The starting design is a nanobody for which the model finds no settled position on its target, a RelE/ParE family toxin from a type II toxin-antitoxin system of Parabacteroides. All structures and effects described here are computed, and none has been confirmed by experiment.

Target sequence: MDEIRIKWLPKAVGHIDDHCAFLAEKNEKAAYELYITLVKSADIFYTFPQAGPVEPLLADMPECFRSLVVNGHYKLVYTVKECLIEIHAVWDCRQDTLRLKQVLER

Starting design: QVQLQESGGGLVQPGGSLRLSCAASGFTIFFRDMRWYRQAPGEEREFVAFIRSGDGSTNYADSVKGRFTISRDNGKNTLYLQMNSLKPEDTAVYFCVADQERIFESWGQGTQVTVSS

This is the structural model for those sequences.
């Protein structure tokens, strides 16, 4: 199998920062642990690029987004093209799906 | 967009003090390993100081230990380098660096520090 590469798009990095920043106001240690957990959750893609199913809520978009639920209620929203995995969003599943599409289209 | 903007450089006499600032935008410094590097003309970049993401543990080059202190203010999203007992050999352009393994690395444009009598 060819070498797998994972690329975190800048907006996805910003999503992690935003999710963790609120928690950091209350508990910096827990915020740091959440950050590490979200980042490390992508490591499964080195072995199983298709670990997340094609996302039904984004099925009308041409990019063929996949998603993997991590840490209970976050989704890594990503694409797989050959050996390149691009992580486009880290989404809180409790948020409106229309907003997710807007974030991905930008 | 990710940016690092250094400031606080200048001309200072030997034995003097200077405090460098590095303001970050587009990301949160708490979650990044932050570093200061320096480069004198005609020389390679040299590690100066490090502060670890999260717990804030620090490490310094031997040449600056006891004289320089790296710190951060997470509320202002700003990294600092307090430089005391400055020597002519500390003259260099100082760079602020942020990185997170496999995610990104960002460098500031540098600020000039000159120590001369």
């Amino acid at each position: 199998m060819d070498e797998i590469r994972i690329k975190w798009l800048p907006k996805a990095v910003g999503h992690i920062d935003d999710h963790c920043a609120f928690l950091a106001e209350k508990n910096e240690k827990a915020a740091y642990e959440l950050y590490i957990t979200l980042v490390k959750s992508a490591d499964i893609f080195y072995t199983f690029p298709q670990a997340g199913p094609v996302e039904p809520l984004l099925a009308d978009m041409p990019e063929c987004f996949r998603s993997l639920v991590v840490n209970g209620h976050y989704k890594l929203v990503y694409t797989v093209k050959e050996c390149l995995i691009e992580i486009h969003a880290v989404w809180d599943c409790r948020q409106d799906t229309l907003r997710l599409k807007q974030v991905l289209e930008r | 967009q990710v940016q690092l903007q250094e400031s606080g450089g200048g001309l200072v006499q030997p034995g003097g003090s200077l405090r460098l600032s590095c303001a970050a935008s587009g990301f949160t410094i708490f979650f990044r390993d932050m570093r200061w590097y320096r480069q004198a003309p005609g020389e390679e970049r040299e590690f100066v100081a490090f502060i670890r993401s999260g717990d804030g543990s620090t490490n310094y080059a031997d040449s600056v230990k006891g004289r320089f202190t790296i710190s951060r203010d997470n509320g202002k999203n700003t990294l600092y380098l307090q430089m005391n007992s400055l020597k002519p050999e500390d003259t260099a352009v100082y760079f602020c660096v942020a990185d997170q393994e496999r995610i990104f690395e960002s460098w500031g444009q540098g600020t000039q520090v000159t120590v001369s009598s």

Residues are numbered sequentially along each chain, without an antibody numbering scheme. Each trial makes replacements in the incumbent, the best design so far.

The T28H+F30I+G54P substitution enhances predicted affinity and becomes the incumbent. The nanobody now has a defined position. In CDR1, H28 lies against target D17 and A21, with a backbone hydrogen bond to D17, and I30 meets target E28. In CDR2, P54 rests on target Y32. Proline may stiffen that loop, but the three contributions cannot be separated.

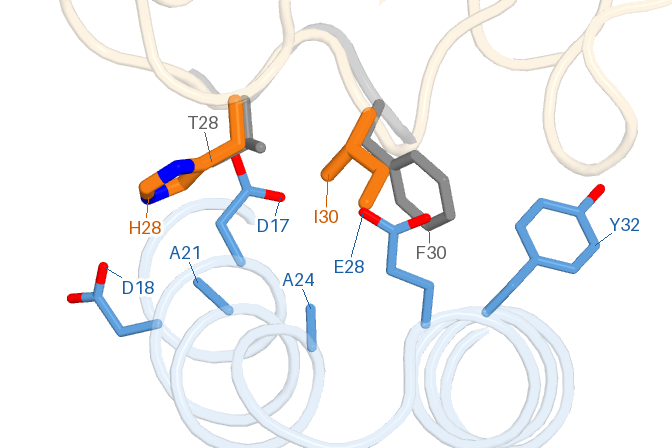
T28H and F30I near target D17, A21 and E28, with old side chains gray, new ones orange and target residues blue. Here and below, any dashes link polar atoms that lie close in one sampled model; the discussion ignores those that don't recur across predictions.

Relative to the incumbent, H28T+R32Y+P54S makes the predicted interaction neither stronger nor weaker, and is not kept. T28 hydrogen-bonds to target D17 but lacks histidine's contact with A21. Binder position 32 trades a salt bridge to D17 for ring contact with target Y35, while S54 still touches target Y32. Gains and losses may be cancelling.

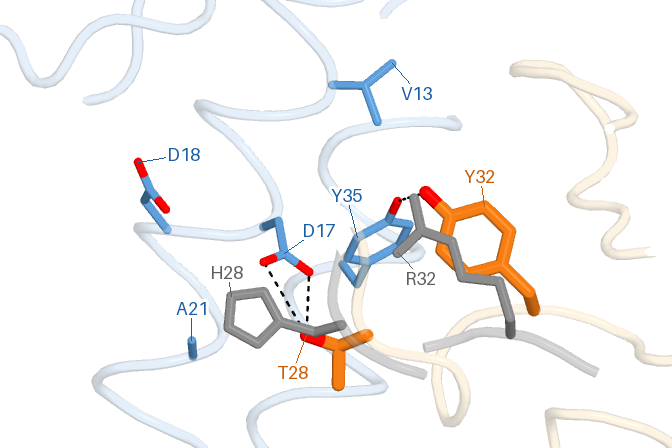
H28T and R32Y near target D17, A21 and Y35.

For this binder, R32Y alone is predicted to help binding greatly, and it is carried forward. Like arginine, tyrosine hydrogen-bonds to target Y35, but it also lies against that residue, and binder H28 gains a hydrogen bond to D17. Aromatic contact seems worth more here than the lost salt bridge. By inference, H28T+P54S offsets this benefit in the previous trial.

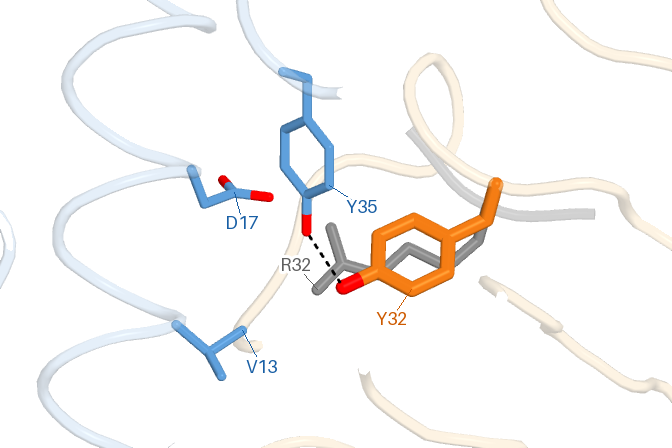
R32Y near target V13, D17 and Y35.

The H28I+F31I+Y32T substitution sharply reduces predicted affinity, leaving no reliable placement. It removes three CDR1 rings, including that of F31, which in the incumbent nestles among target D17, C20, A21, A31, Y32 and Y35. The smaller, branched side chains probably cannot cover this helical surface.

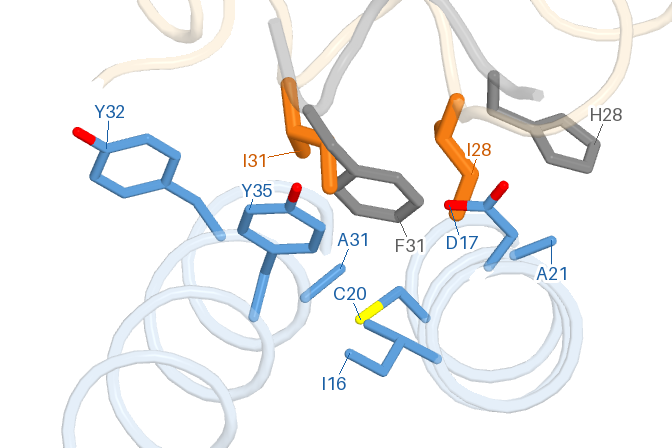
F31I and H28I near target D17, C20, A21 and Y35.

Relative to the incumbent, H28T+I30F+P54S makes the modelled interaction much weaker. F30 and S54 keep their predecessors' partners, but T28 retains only the backbone bond to target D17, and binder F31 loses D17 and A21. This loosening of CDR1 may outweigh a new hydrogen bond from binder S53 to target Y32.

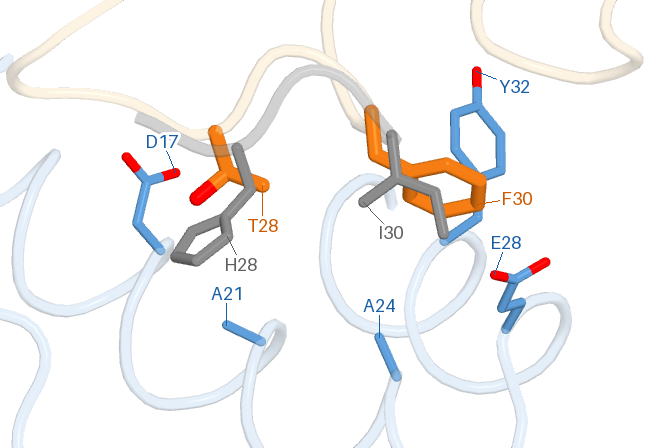
H28T and I30F near target D17, A21 and E28.

For this binder, H28T+I30F+P54G is predicted to hinder binding. F30 reaches target Y32 as well as E28, but G54 only grazes that tyrosine, and both T28 and F31 lack contact with target A21. The contacts do not explain why the loss is milder with glycine than with serine.

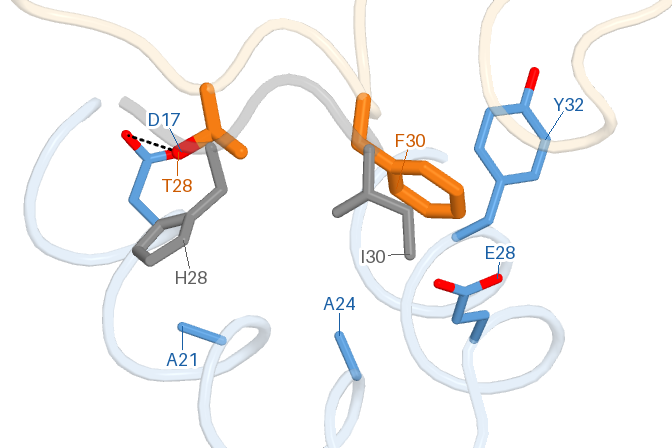
H28T and I30F near target A21, E28 and Y32.

The I30L+R102S+I103L substitution is neutral with respect to predicted affinity, so the incumbent stays. L30 still meets target E28. In CDR3, S102 gives up arginine's contacts with target V39 and K40 and its salt bridge to D43, while L103 keeps isoleucine's partners W8, V13 and V39 and adds Y35. The salt bridge appears dispensable, although leucine may be compensating.

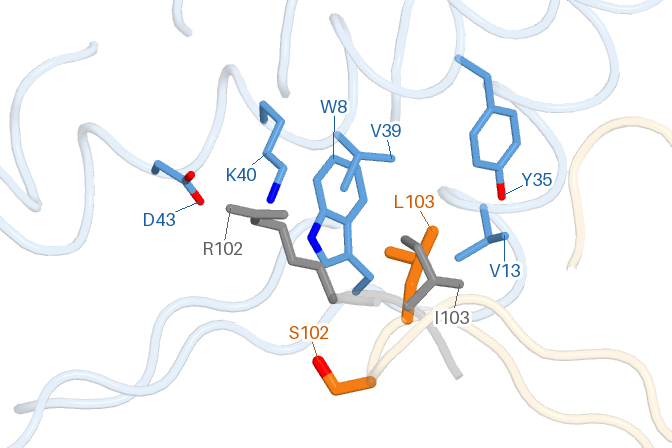
I103L and R102S near target W8, V39, K40 and D43.

Relative to the incumbent, I30V+F31H+R102N makes the predicted interaction far weaker, and the model cannot dock the variant with confidence. Histidine puts a smaller, polar ring into the largely hydrophobic seat of F31. That is a plausible cause, though the shortened side chains at 30 and 102 may contribute.

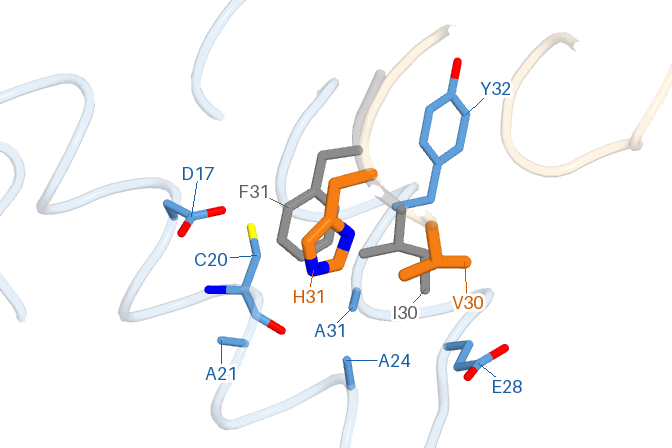
F31H and I30V near target C20, A21, E28 and A31.

For this binder, F31Y+E101A+I103N is predicted to hinder binding severely, again with no dependable placement. Binder E101 has no steady contact to lose, so suspicion falls on the others. Tyrosine adds a hydroxyl to a closely surrounded ring, and asparagine offers a polar amide to the nonpolar patch of target W8, V13 and V39.

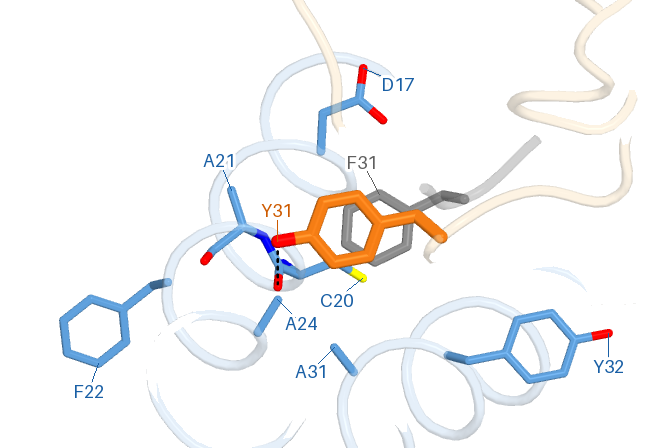
F31Y near target C20, A21, A24 and A31.

The Y32V+S53M+P54F substitution greatly reduces predicted affinity. M53 stays on target Y32 and F54 spreads over E28, K29 and Y32, but V32 makes no steady contact and binder F31 loses target Y32. Extra bulk in CDR2 apparently cannot make up for the missing ring and hydrogen bond at target Y35.

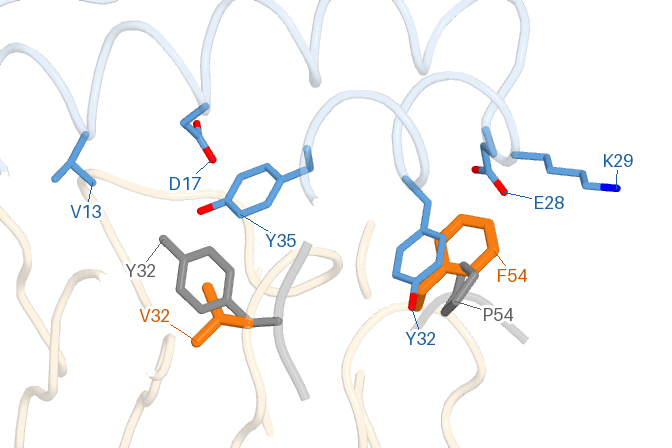
P54F and Y32V near target E28, K29, Y32 and Y35.

Relative to the incumbent, F31I+Y32I+E101M makes the modelled interaction far weaker, and the binder's position becomes uncertain. Isoleucine is hydrophobic but supplies neither a flat ring nor a hydroxyl, which suggests that hydrophobicity alone is insufficient at these CDR1 positions.

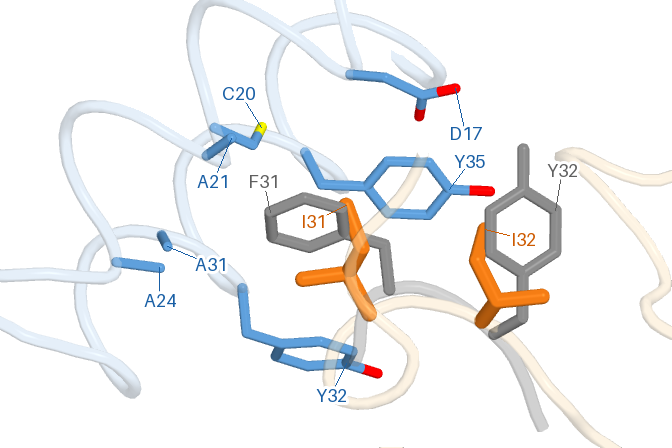
F31I and Y32I near target D17, C20, Y32 and Y35.

For this binder, F31I alone is predicted to hinder binding severely. I31 keeps target C20, A31 and Y35 but misses D17, A21 and Y32, and the neighbouring binder Y32 loses its hydrogen bond to Y35. Phenylalanine thus seems both to fill its site and to position its neighbour. This replacement could by itself account for the large losses in the earlier trials containing it.

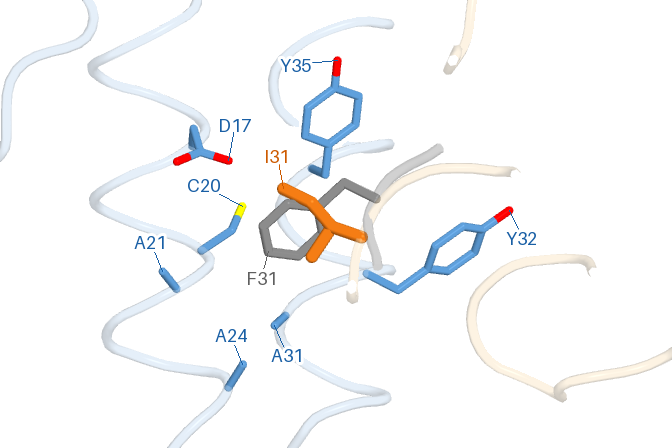
F31I near target C20, A21, A31 and Y35.

The I30Y+S53L+I103L substitution reduces predicted affinity. Y30 adds a hydrogen bond to the backbone of target E28, L53 remains on target Y32, and L103 again adds Y35, while binder F31 loses D17. Since I103L also appears in a neutral variant, the bulkier residues at 30 and 53 are the likelier cause, though the contacts do not settle this.

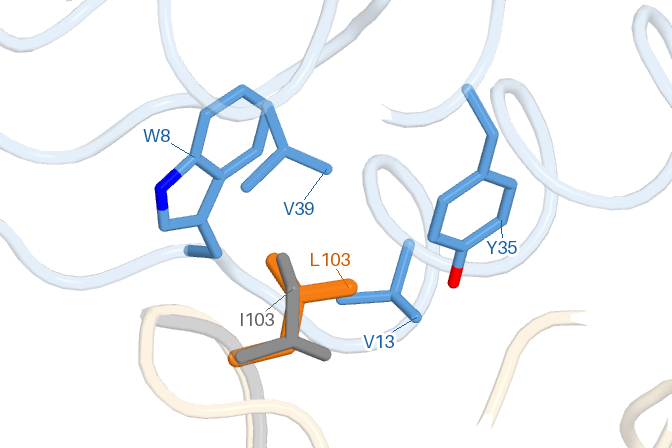
I103L near target W8, V13, Y35 and V39.

Relative to the incumbent, I30L+S53T+I103N makes the predicted interaction much weaker, with no trustworthy docking. I30L is tolerated in an earlier combination, and S53T adds only a methyl group beside target Y32. Both variants with N103 lose their placement, which points to, without proving, a need for a nonpolar side chain there.

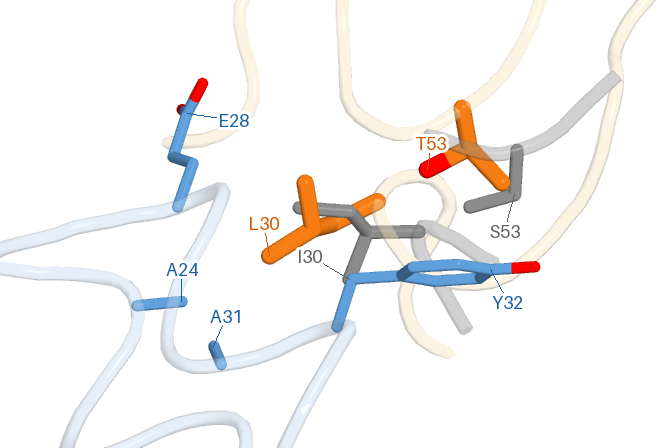
I30L and S53T near target E28, A31 and Y32.

For this binder, F31S+R102M+I103F is predicted to hinder binding severely, and no definite arrangement emerges. Serine would leave most of the phenylalanine site empty. Because that alone could explain the loss, little can be concluded about M102 or F103.

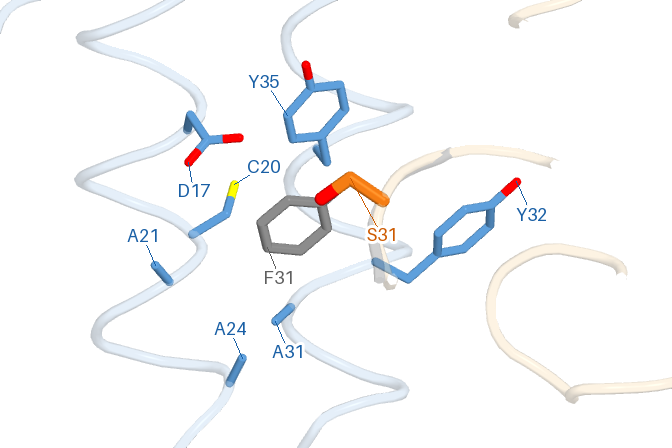
F31S, with the variant laid onto the earlier design's pose, near target C20, A21, A31 and Y35.

The D99T+Q100M+R102Y substitution enhances predicted affinity and becomes the incumbent. Position 99 has no steady contact before or after. M100 keeps glutamine's contact with target Y35 and extends to I36. Y102 gives up V39, K40 and D43 to lie against and hydrogen-bond to target W8, and binder F104 gains V13. Fuller coverage of this hydrophobic surface probably explains the gain, though no replacement is tested alone.

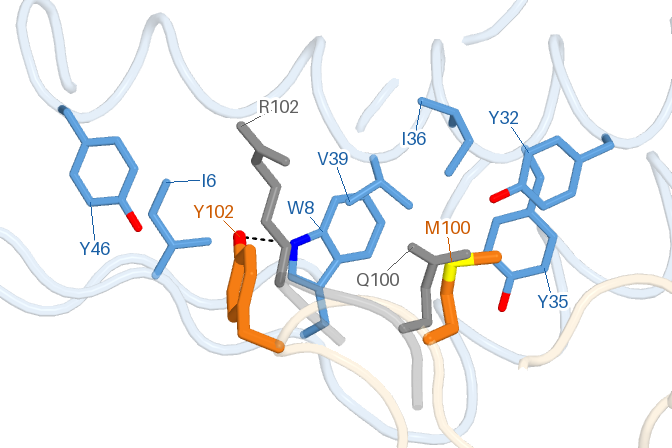
R102Y and Q100M near target W8, Y35, I36 and V39.

This design is the best overall, with a confidently modelled interface and predicted binding far stronger than at the start. It carries T28H+F30I+R32Y+G54P+D99T+Q100M+R102Y.

Final design: QVQLQESGGGLVQPGGSLRLSCAASGFHIIFYDMRWYRQAPGEEREFVAFIRSPDGSTNYADSVKGRFTISRDNGKNTLYLQMNSLKPEDTAVYFCVATMEYIFESWGQGTQVTVSS

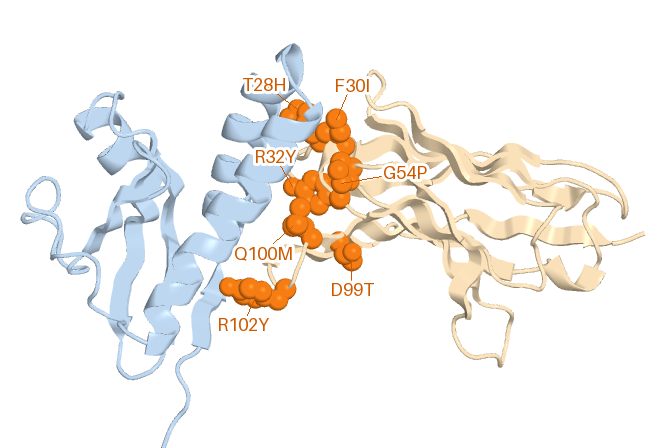
The final complex, with the target pale blue, the binder pale orange and side chains that differ from the start shown as orange spheres.

The predictions favor a binder that covers the target's helical face with aromatic and nonpolar side chains. The best-supported choices are in CDR1: phenylalanine at 31, seated among target C20, A21, A24, A31, Y32 and Y35, and tyrosine at 32, which lies against Y35 and in the final model hydrogen-bonds to both Y35 and D17. Histidine at 28 against target D17 and A21, isoleucine or perhaps leucine at 30 against E28, and proline at 54 against target Y32 are supported only in combination.

In CDR3, the predictions favor isoleucine or leucine at 103 over target W8, V13 and V39, with F104 beside V13. Methionine at 100 and tyrosine at 102, introduced together with T99, extend the contact to I36 and the strand residue W8. They weigh against replacing F31, removing the ring at 32, placing asparagine at 103, or adding bulk at 30 and 53. Salt bridges to D17 and D43 appear unnecessary, and an added hydrogen bond is no assurance of improvement when the CDR1 rings lose contact with the target.